# Nanobody variants against the ATP-dependent Clp protease proteolytic subunit

Target, the ATP-dependent Clp protease proteolytic subunit: MSYSGERDNFAPHMALVPMVIEQTSRGERSFDIYSRLLKERVIFLTGQVEDHMANLIVAQMLFLEAENPEKDIYLYINSPGGVITAGMSIYDTMQFIKPDVSTICMGQAASMGAFLLTAGAKGKRFCLPNSRVMIHQPLGGYQGQATDILIRNSCP

Starting nanobody, numbered sequentially rather than by an antibody scheme: QVQLVESGGGVVQPGRSLRLSCAASGFTFDRIVMGWYRQAPGKQRELVASILTFTGATNYADSVKGRFTISRDNSKNTMYLQMNSLKPEDTAVYYCAKDAKRSSSGYYDYWGQGTQVTVSS

Structure prediction before any mutation:
Amino acid sequence: MSYSGERDNFAPHMALVPMVIEQTSRGERSFDIYSRLLKERVIFLTGQVEDHMANLIVAQMLFLEAENPEKDIYLYINSPGGVITAGMSIYDTMQFIKPDVSTICMGQAASMGAFLLTAGAKGKRFCLPNSRVMIHQPLGGYQGQATDILIRNSCP
Amino acid sequence: QVQLVESGGGVVQPGRSLRLSCAASGFTFDRIVMGWYRQAPGKQRELVASILTFTGATNYADSVKGRFTISRDNSKNTMYLQMNSLKPEDTAVYYCAKDAKRSSSGYYDYWGQGTQVTVSS
Repeated sequence: MSYSGERDNFAPHMALVPMVIEQTSRGERSFDIYSRLLKERVIFLTGQVEDHMANLIVAQMLFLEAENPEKDIYLYINSPGGVITAGMSIYDTMQFIKPDVSTICMGQAASMGAFLLTAGAKGKRFCLPNSRVMIHQPLGGYQGQATDILIRNSCP
Repeated sequence: QVQLVESGGGVVQPGRSLRLSCAASGFTFDRIVMGWYRQAPGKQRELVASILTFTGATNYADSVKGRFTISRDNSKNTMYLQMNSLKPEDTAVYYCAKDAKRSSSGYYDYWGQGTQVTVSS
């Protein structure tokens, strides 16, 4: 999850997550919006890639595989990158499980985020119209924001 | 059961246009990846374009960017491929596909019967 940093020296960790209501044959069921979208096999990778977030994403992928190994999983990415070994745990899981993982860039996919975008199943990698995909070396300190280079001439 | 039916193929001269349709039934259409693939004689089947029907996001092979447009109408469970500025190298059988996937344990996907597109002078 990424912030613009409008709060001083702390981030609100208790932000409200909207609830949604699903009508079922047995009445109404309430979900937070993320749990409801997980029911649709949608996972969000937002913010810096780090161990705790990576474990959560891996857990969701394993859960969805157990629910149905034949249906696609949809991973939406908005990430500047992060810890390489955390990203590799997500990558390995994407390749290990039976469902194809479709990857969709929204906002940005940079560094490890771009790597995970390219790890999506062939033909199932997408970029939303104003998203940016940025690849730079982990070493050497590439700058200049290759935004013009990668802004969607090719979703990997 | 899942059915995919392509239509709209034909024989056209270079530079002309065709519009392919893929009518889908037997599954929930508006939450998946759909795609157009083509296979020319003696060549491997290749991706032409794909679309995430939920958001409308698209992906194109480099050889067709700027000339072809994939779209869908979720109310009609139909995917389209508008093919402009056709070239002889676009000659192939065009297939629509649902959940076209590759895995180490095998493939799980559905394909239509295909529609022939021939571009010749």

Every structure and outcome here is a computed prediction, and no binding has been measured.

## Candidate 1

What happens when the nanobody takes D to L at position 99, K to R at position 101 and R to G at position 102?

The candidate scores below the start, which remains the running best. Originally, these CDR3 residues face acidic partners: D99 sits near target D72, K101 rests against target D100, and R102 grazes it. Leucine should remove a repulsion, but the variant cannot be placed reliably, so the loss goes unexplained.

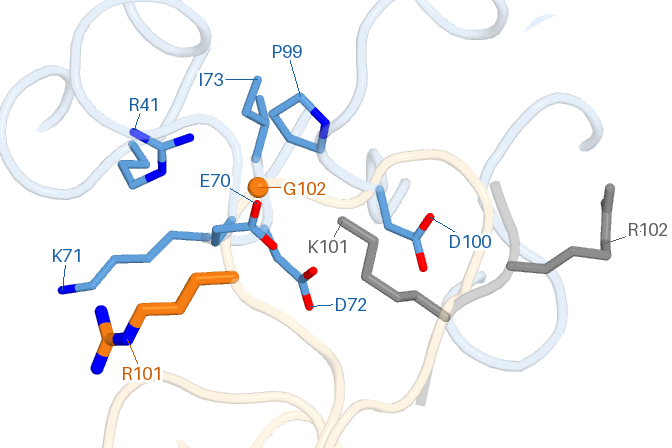
K to R at position 101 and R to G at position 102 are overlaid on the earlier pose, with old side chains gray, new ones orange and target residues, including D72 and D100, blue. In every panel, a dashed line is a polar contact in that particular model; the discussion ignores those that don't recur across predictions.

## Candidate 2

How do D to E at position 30 and K to Y at position 101 fare?

They are predicted to weaken binding greatly, so the start stays. D30 in CDR1 has no stable target contact, while tyrosine removes a positive charge beside target D100. That charge may matter, though the new contacts are uncertain.

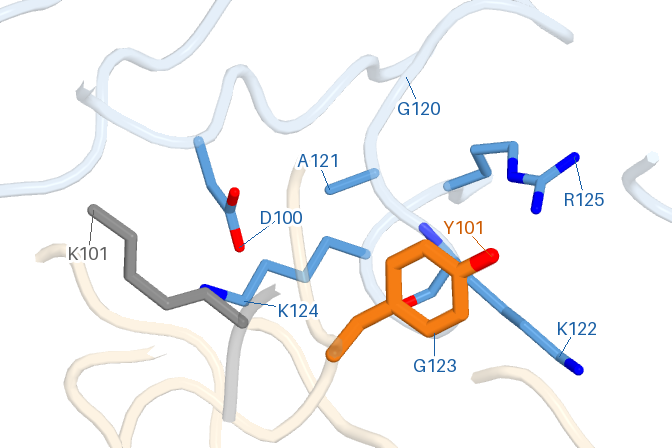
K to Y at position 101 is overlaid on the earlier pose, near target D100 and K124.

## Candidate 3

What about S to V at position 50 with K to H at position 101?

This pair underperforms the start in silico and is dropped. S50 in CDR2 hydrogen-bonds to the backbone of target G123, which a valine side chain cannot do, and histidine is mostly uncharged. Either could contribute, but no dependable pose emerges.

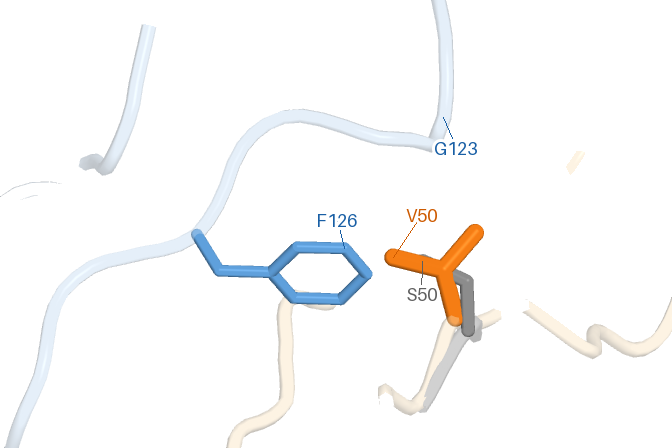
S to V at position 50 is overlaid on the earlier pose, beside target G123 and F126.

## Candidate 4

What follows from I to L at position 32, T to S at position 58 and N to R at position 59?

The calculation strongly disfavors them, and the start stands. Binder I32 and T58 only brush target Y74 and F126, respectively, whereas N59 hydrogen-bonds to the target's R125 backbone and lies against F126. Arginine may be too long to preserve that fit, although its placement is unresolved.

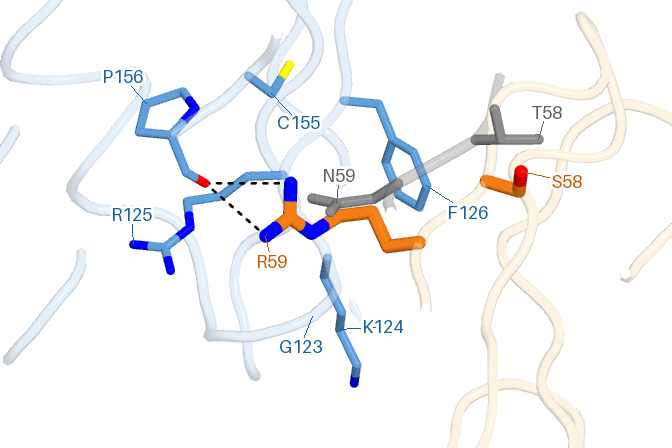
N to R at position 59 and T to S at position 58 appear with target R125 and F126.

## Candidate 5

Do L to F at position 52, T to E at position 58 and S to V at position 105 help or hurt?

They are expected to hurt badly and are discarded. L52 in CDR2 nestles against target Y74, I104 and F126, a hydrophobic patch on the strands; binder T58 and S105 make little or no contact. A rigid ring may suit this patch less well than leucine, but there is no trustworthy pose to check.

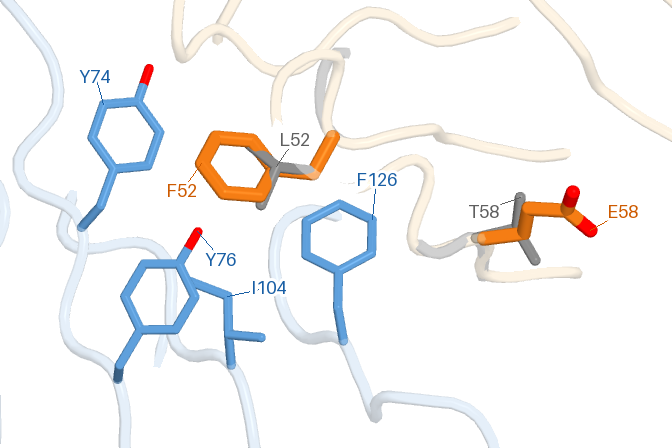
L to F at position 52 and T to E at position 58 are overlaid on the earlier pose, by target Y74, I104 and F126.

## Candidate 6

How do F to D at position 54 and A to V at position 100 compare with the start?

They score far above it and become the running best. Binder position 54 still only grazes target Y76, and position 100 keeps its backbone hydrogen bond to target K124.

The contacts change elsewhere. Binder R31 now leans on target V42 and Y74, binder R102 gains a hydrogen bond to the target's I97 backbone, and binder K101 leaves target D100. Branched valine may steady CDR3, or aspartate may suit an exposed spot better than phenylalanine, but neither replacement is tested alone.

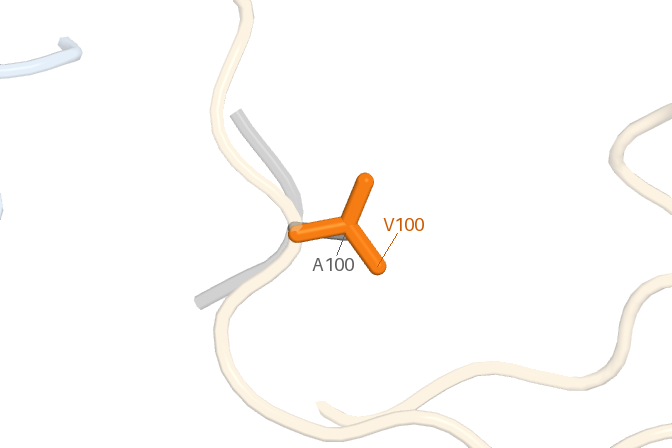
A to V at position 100 is shown, with no target residue close enough to draw.

## Candidate 7

What comes of D to F at position 54, A to S at position 57 and D to Y at position 99?

The candidate scores far below the running best and is set aside. It restores F54, adds a hydroxyl where binder A57 meets target F126, and puts a bulky ring at the position near target D72. With the complex unresolved, these effects cannot be separated.

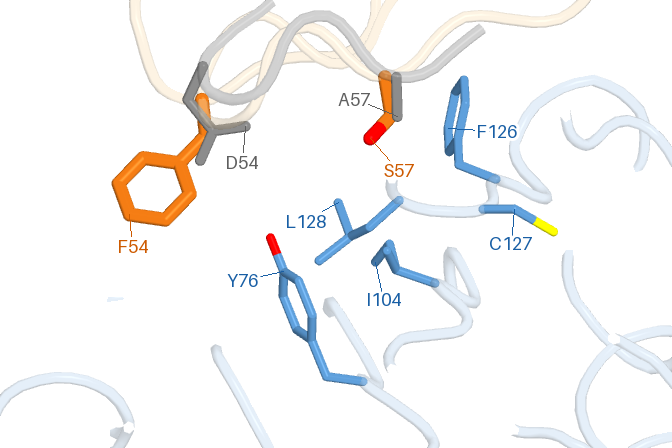
A to S at position 57 and D to F at position 54 appear with target Y76, F126 and L128.

## Candidate 8

What is the effect of D to L at position 99, V to A at position 100 and K to R at position 101?

They are predicted to weaken binding sharply, leaving the running best unchanged. Binder L99 escapes the repulsion from target D72 and settles against G123 and K124, but binder A100 loses the backbone hydrogen bond to K124.

Binder K101 has a salt bridge to target D72 and a hydrogen bond to the E70 backbone, though it lies near positive K124. Its arginine replacement bridges to target E70 instead, near positive K98. Binder R102 also loses its bond to target I97. The disturbed CDR3 hydrogen bonds plausibly outweigh the relief at position 99.

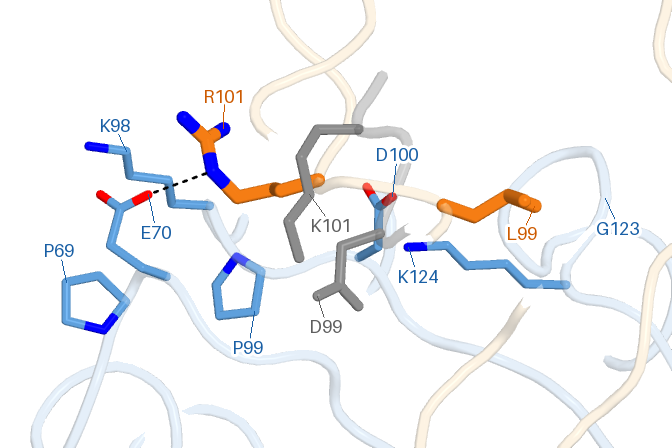
K to R at position 101 and D to L at position 99 appear with target E70, K98, G123 and K124.

## Candidate 9

Where do L to S at position 52, A to S at position 57 and S to G at position 103 lead?

They underperform heavily in silico and are not kept. Binder L52 and A57 both cover target F126, while S103 has no lasting contact. The new arrangement is uncertain, but polar serines probably cover the hydrophobic patch poorly.

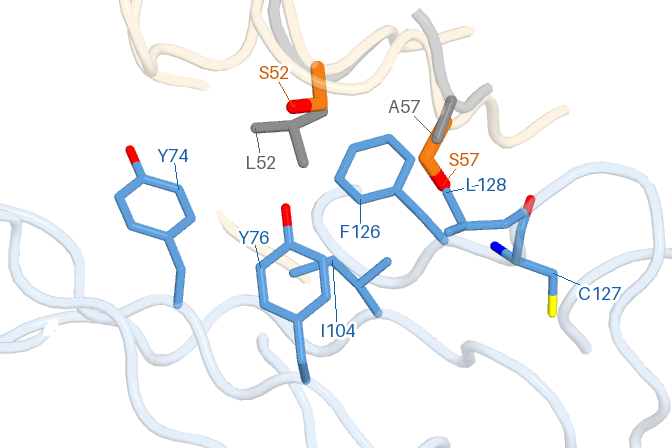
L to S at position 52 and A to S at position 57 are overlaid on the earlier pose, against target Y74, I104 and F126.

## Candidate 10

What about V to E at position 33 with Y to I at position 107?

The pair is strongly disfavored by the calculation and is dropped. V33 in CDR1 sits against target K124 and F126, while binder Y107 just reaches target E70. Glutamate could pair with the lysine, but burying a charge beside F126 may cost more; no reliable pose settles this.

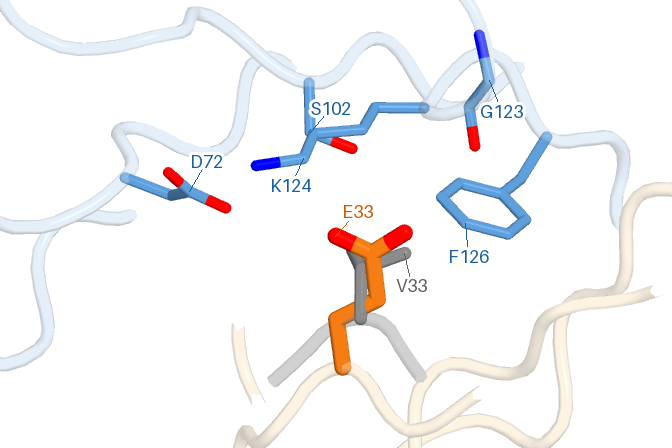
V to E at position 33 is shown with target D72, K124 and F126.

## Candidate 11

How do V to R at position 33 and R to I at position 102 fare?

They score far below the running best, which stays. Binder R102 hydrogen-bonds to the backbone of target I97 and P99, and holds target D100 by a salt bridge and a backbone hydrogen bond. The new contacts are unknown. Both charges at position 33 now accompany large losses, suggesting a preference for compact, nonpolar residues, though neither is isolated.

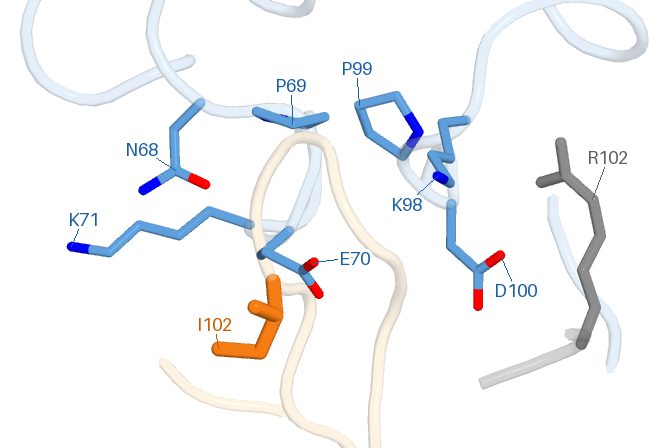
R to I at position 102 is overlaid on the earlier pose, near target P99 and D100.

## Candidate 12

Do T to L at position 58 and Y to H at position 107 help or hurt?

They are expected to hurt and are not carried forward. Both remain peripheral: L58 skims target F126 and now C127, and H107 still skims target E70. However, binder N59 loses its hydrogen bond to the target's R125 backbone, a possible source of the decline.

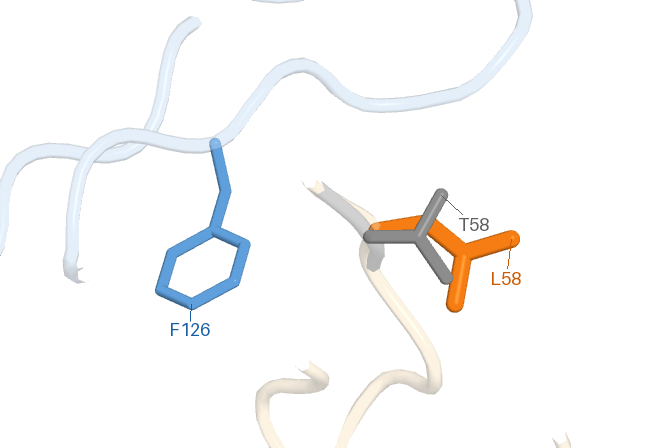
T to L at position 58 is shown beside target F126.

## Candidate 13

What results from L to F at position 52 and R to L at position 102?

The pair is predicted to weaken binding greatly and is discarded. Binder F52 retains target Y74, I104 and F126 and adds Y76, so touching more residues is no guarantee of improvement. Binder L102 merely brushes target D100, losing all of arginine's polar contacts, even the backbone hydrogen bond. That last loss, or crowding at position 52, could be responsible.

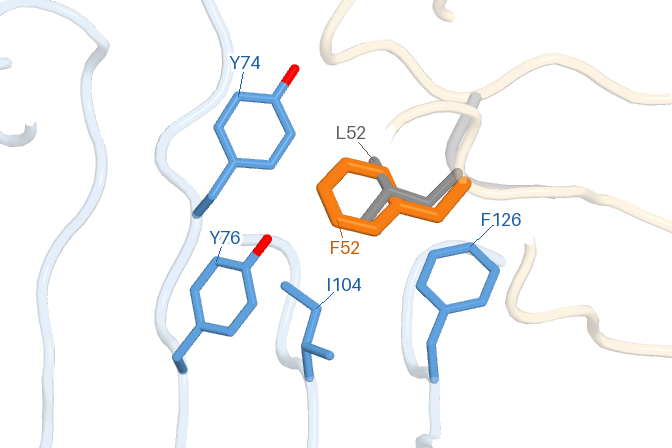
L to F at position 52 is shown among target Y74, Y76, I104 and F126.

## Candidate 14

What happens with I to V at position 32 and D to Y at position 99?

The candidate underperforms by a wide margin in silico, and the running best holds. Binder I32 only grazes target Y74, and tyrosine removes the like charge near target D72. The old contacts do not explain the loss, and the new ones cannot be assigned.

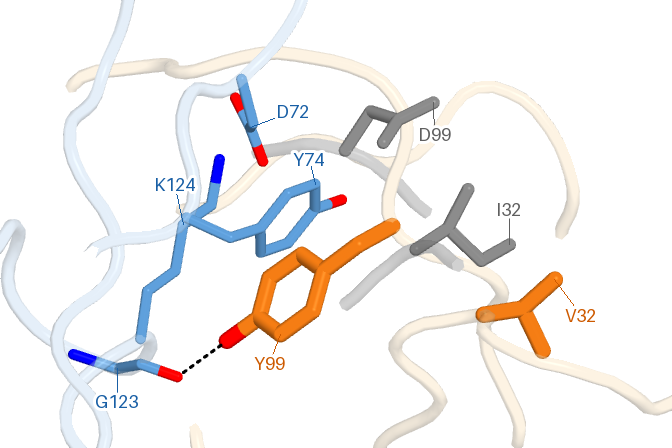
D to Y at position 99 and I to V at position 32 appear with target D72, Y74 and K124.

## Candidate 15

What follows from D to E at position 30, T to V at position 55 and R to H at position 102?

The candidate outperforms the running best in silico and takes its place. Position 30 still makes no stable contact. Binder T55 only skims target Y76 and L128, whereas V55 sits against L128, and exchanging a hydroxyl for a methyl plausibly suits that nonpolar neighbor.

Binder H102 keeps the backbone hydrogen bond to target D100 while giving up arginine's other bonds, so those appear dispensable here. The gain belongs to the three replacements together.

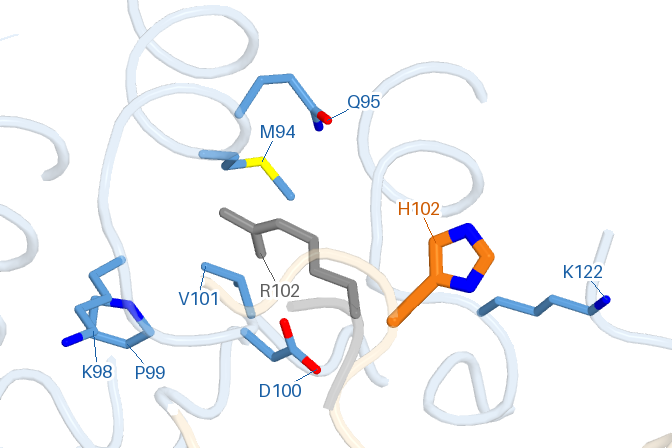
R to H at position 102 is shown with target K98, P99 and D100.

## Candidate 16

How do I to Y at position 32, L to Y at position 52 and H to E at position 102 compare?

They score far below the new running best and are dropped. Two tyrosines may crowd target Y74, which both old residues reach, and glutamate may be repelled by target D100. Both ideas are tentative, since the binder cannot be positioned reliably.

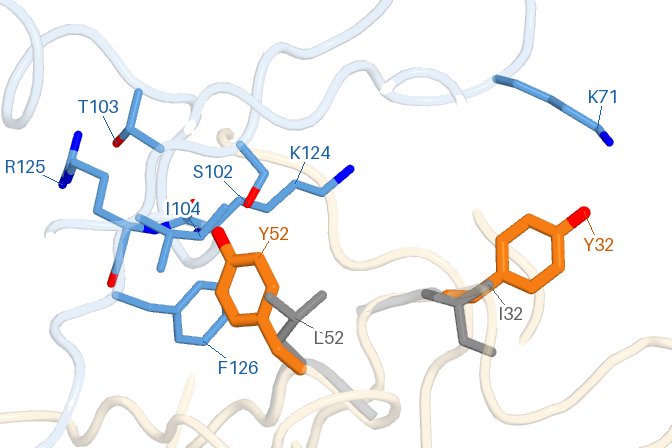
L to Y at position 52 and I to Y at position 32 are overlaid on the earlier pose, near target I104 and F126.

## Candidate 17

What comes of L to W at position 52 and N to Y at position 59?

The calculation strongly disfavors them, and the running best stays. Both put large rings at positions touching target F126, and tyrosine probably forfeits the hydrogen bond to target R125. Overcrowding is plausible, though the geometry is unresolved.

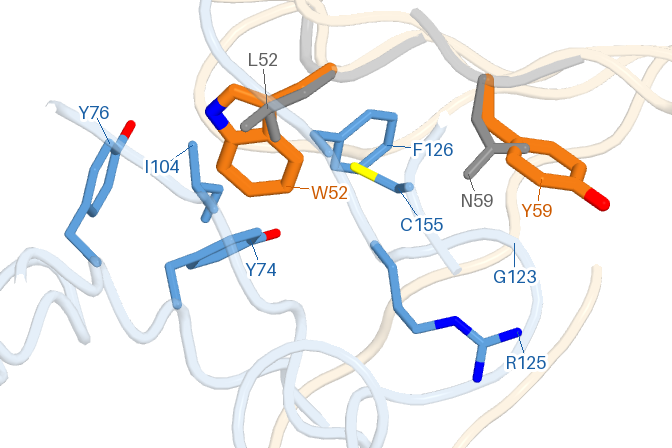
L to W at position 52 and N to Y at position 59 are overlaid on the earlier pose, by target Y74, I104, R125 and F126.

## What the predictions favor

Candidate 15 is the overall best, scoring far above the start with a confidently predicted interface. It carries D54 and V100 from candidate 6, plus E30, V55 and H102.

Final nanobody: QVQLVESGGGVVQPGRSLRLSCAASGFTFERIVMGWYRQAPGKQRELVASILTDVGATNYADSVKGRFTISRDNSKNTMYLQMNSLKPEDTAVYYCAKDVKHSSSGYYDYWGQGTQVTVSS

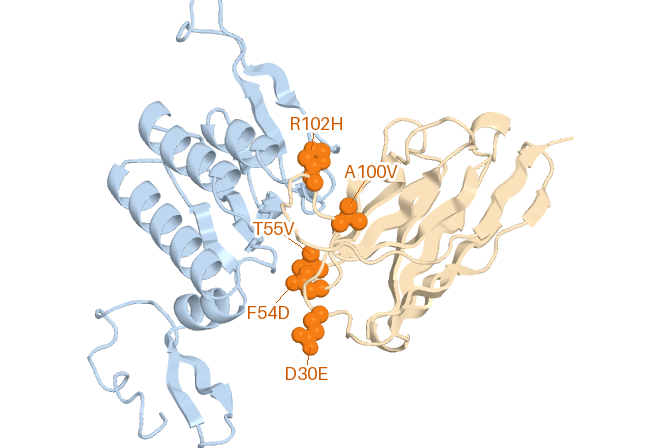
The final complex shows the target in pale blue and the binder in pale orange, with side chains that differ from the start as orange spheres.

The predictions favor modest nonpolar side chains around target F126: binder V33, A57 and L52, which also covers target Y74 and I104, with V55 against nearby target L128.

Polar contacts surround this patch. Binder R31 forms a salt bridge with target E40 and lies along V42 and Y74, while the short side chains of binder S50 and N59 reach the target backbone at G123 and R125. In CDR3, V100 and H102 make backbone hydrogen bonds to target K124 and D100, and K101 pairs with target D72.

The calculation disfavors candidates with aromatics or serine at binder position 52, a charge at 33, bulky residues at 59, or replacements of K101. Leucine or tyrosine at 99 also accompanies losses, despite removing an apparent repulsion. Because every candidate combines replacements, these are patterns to avoid rather than isolated effects.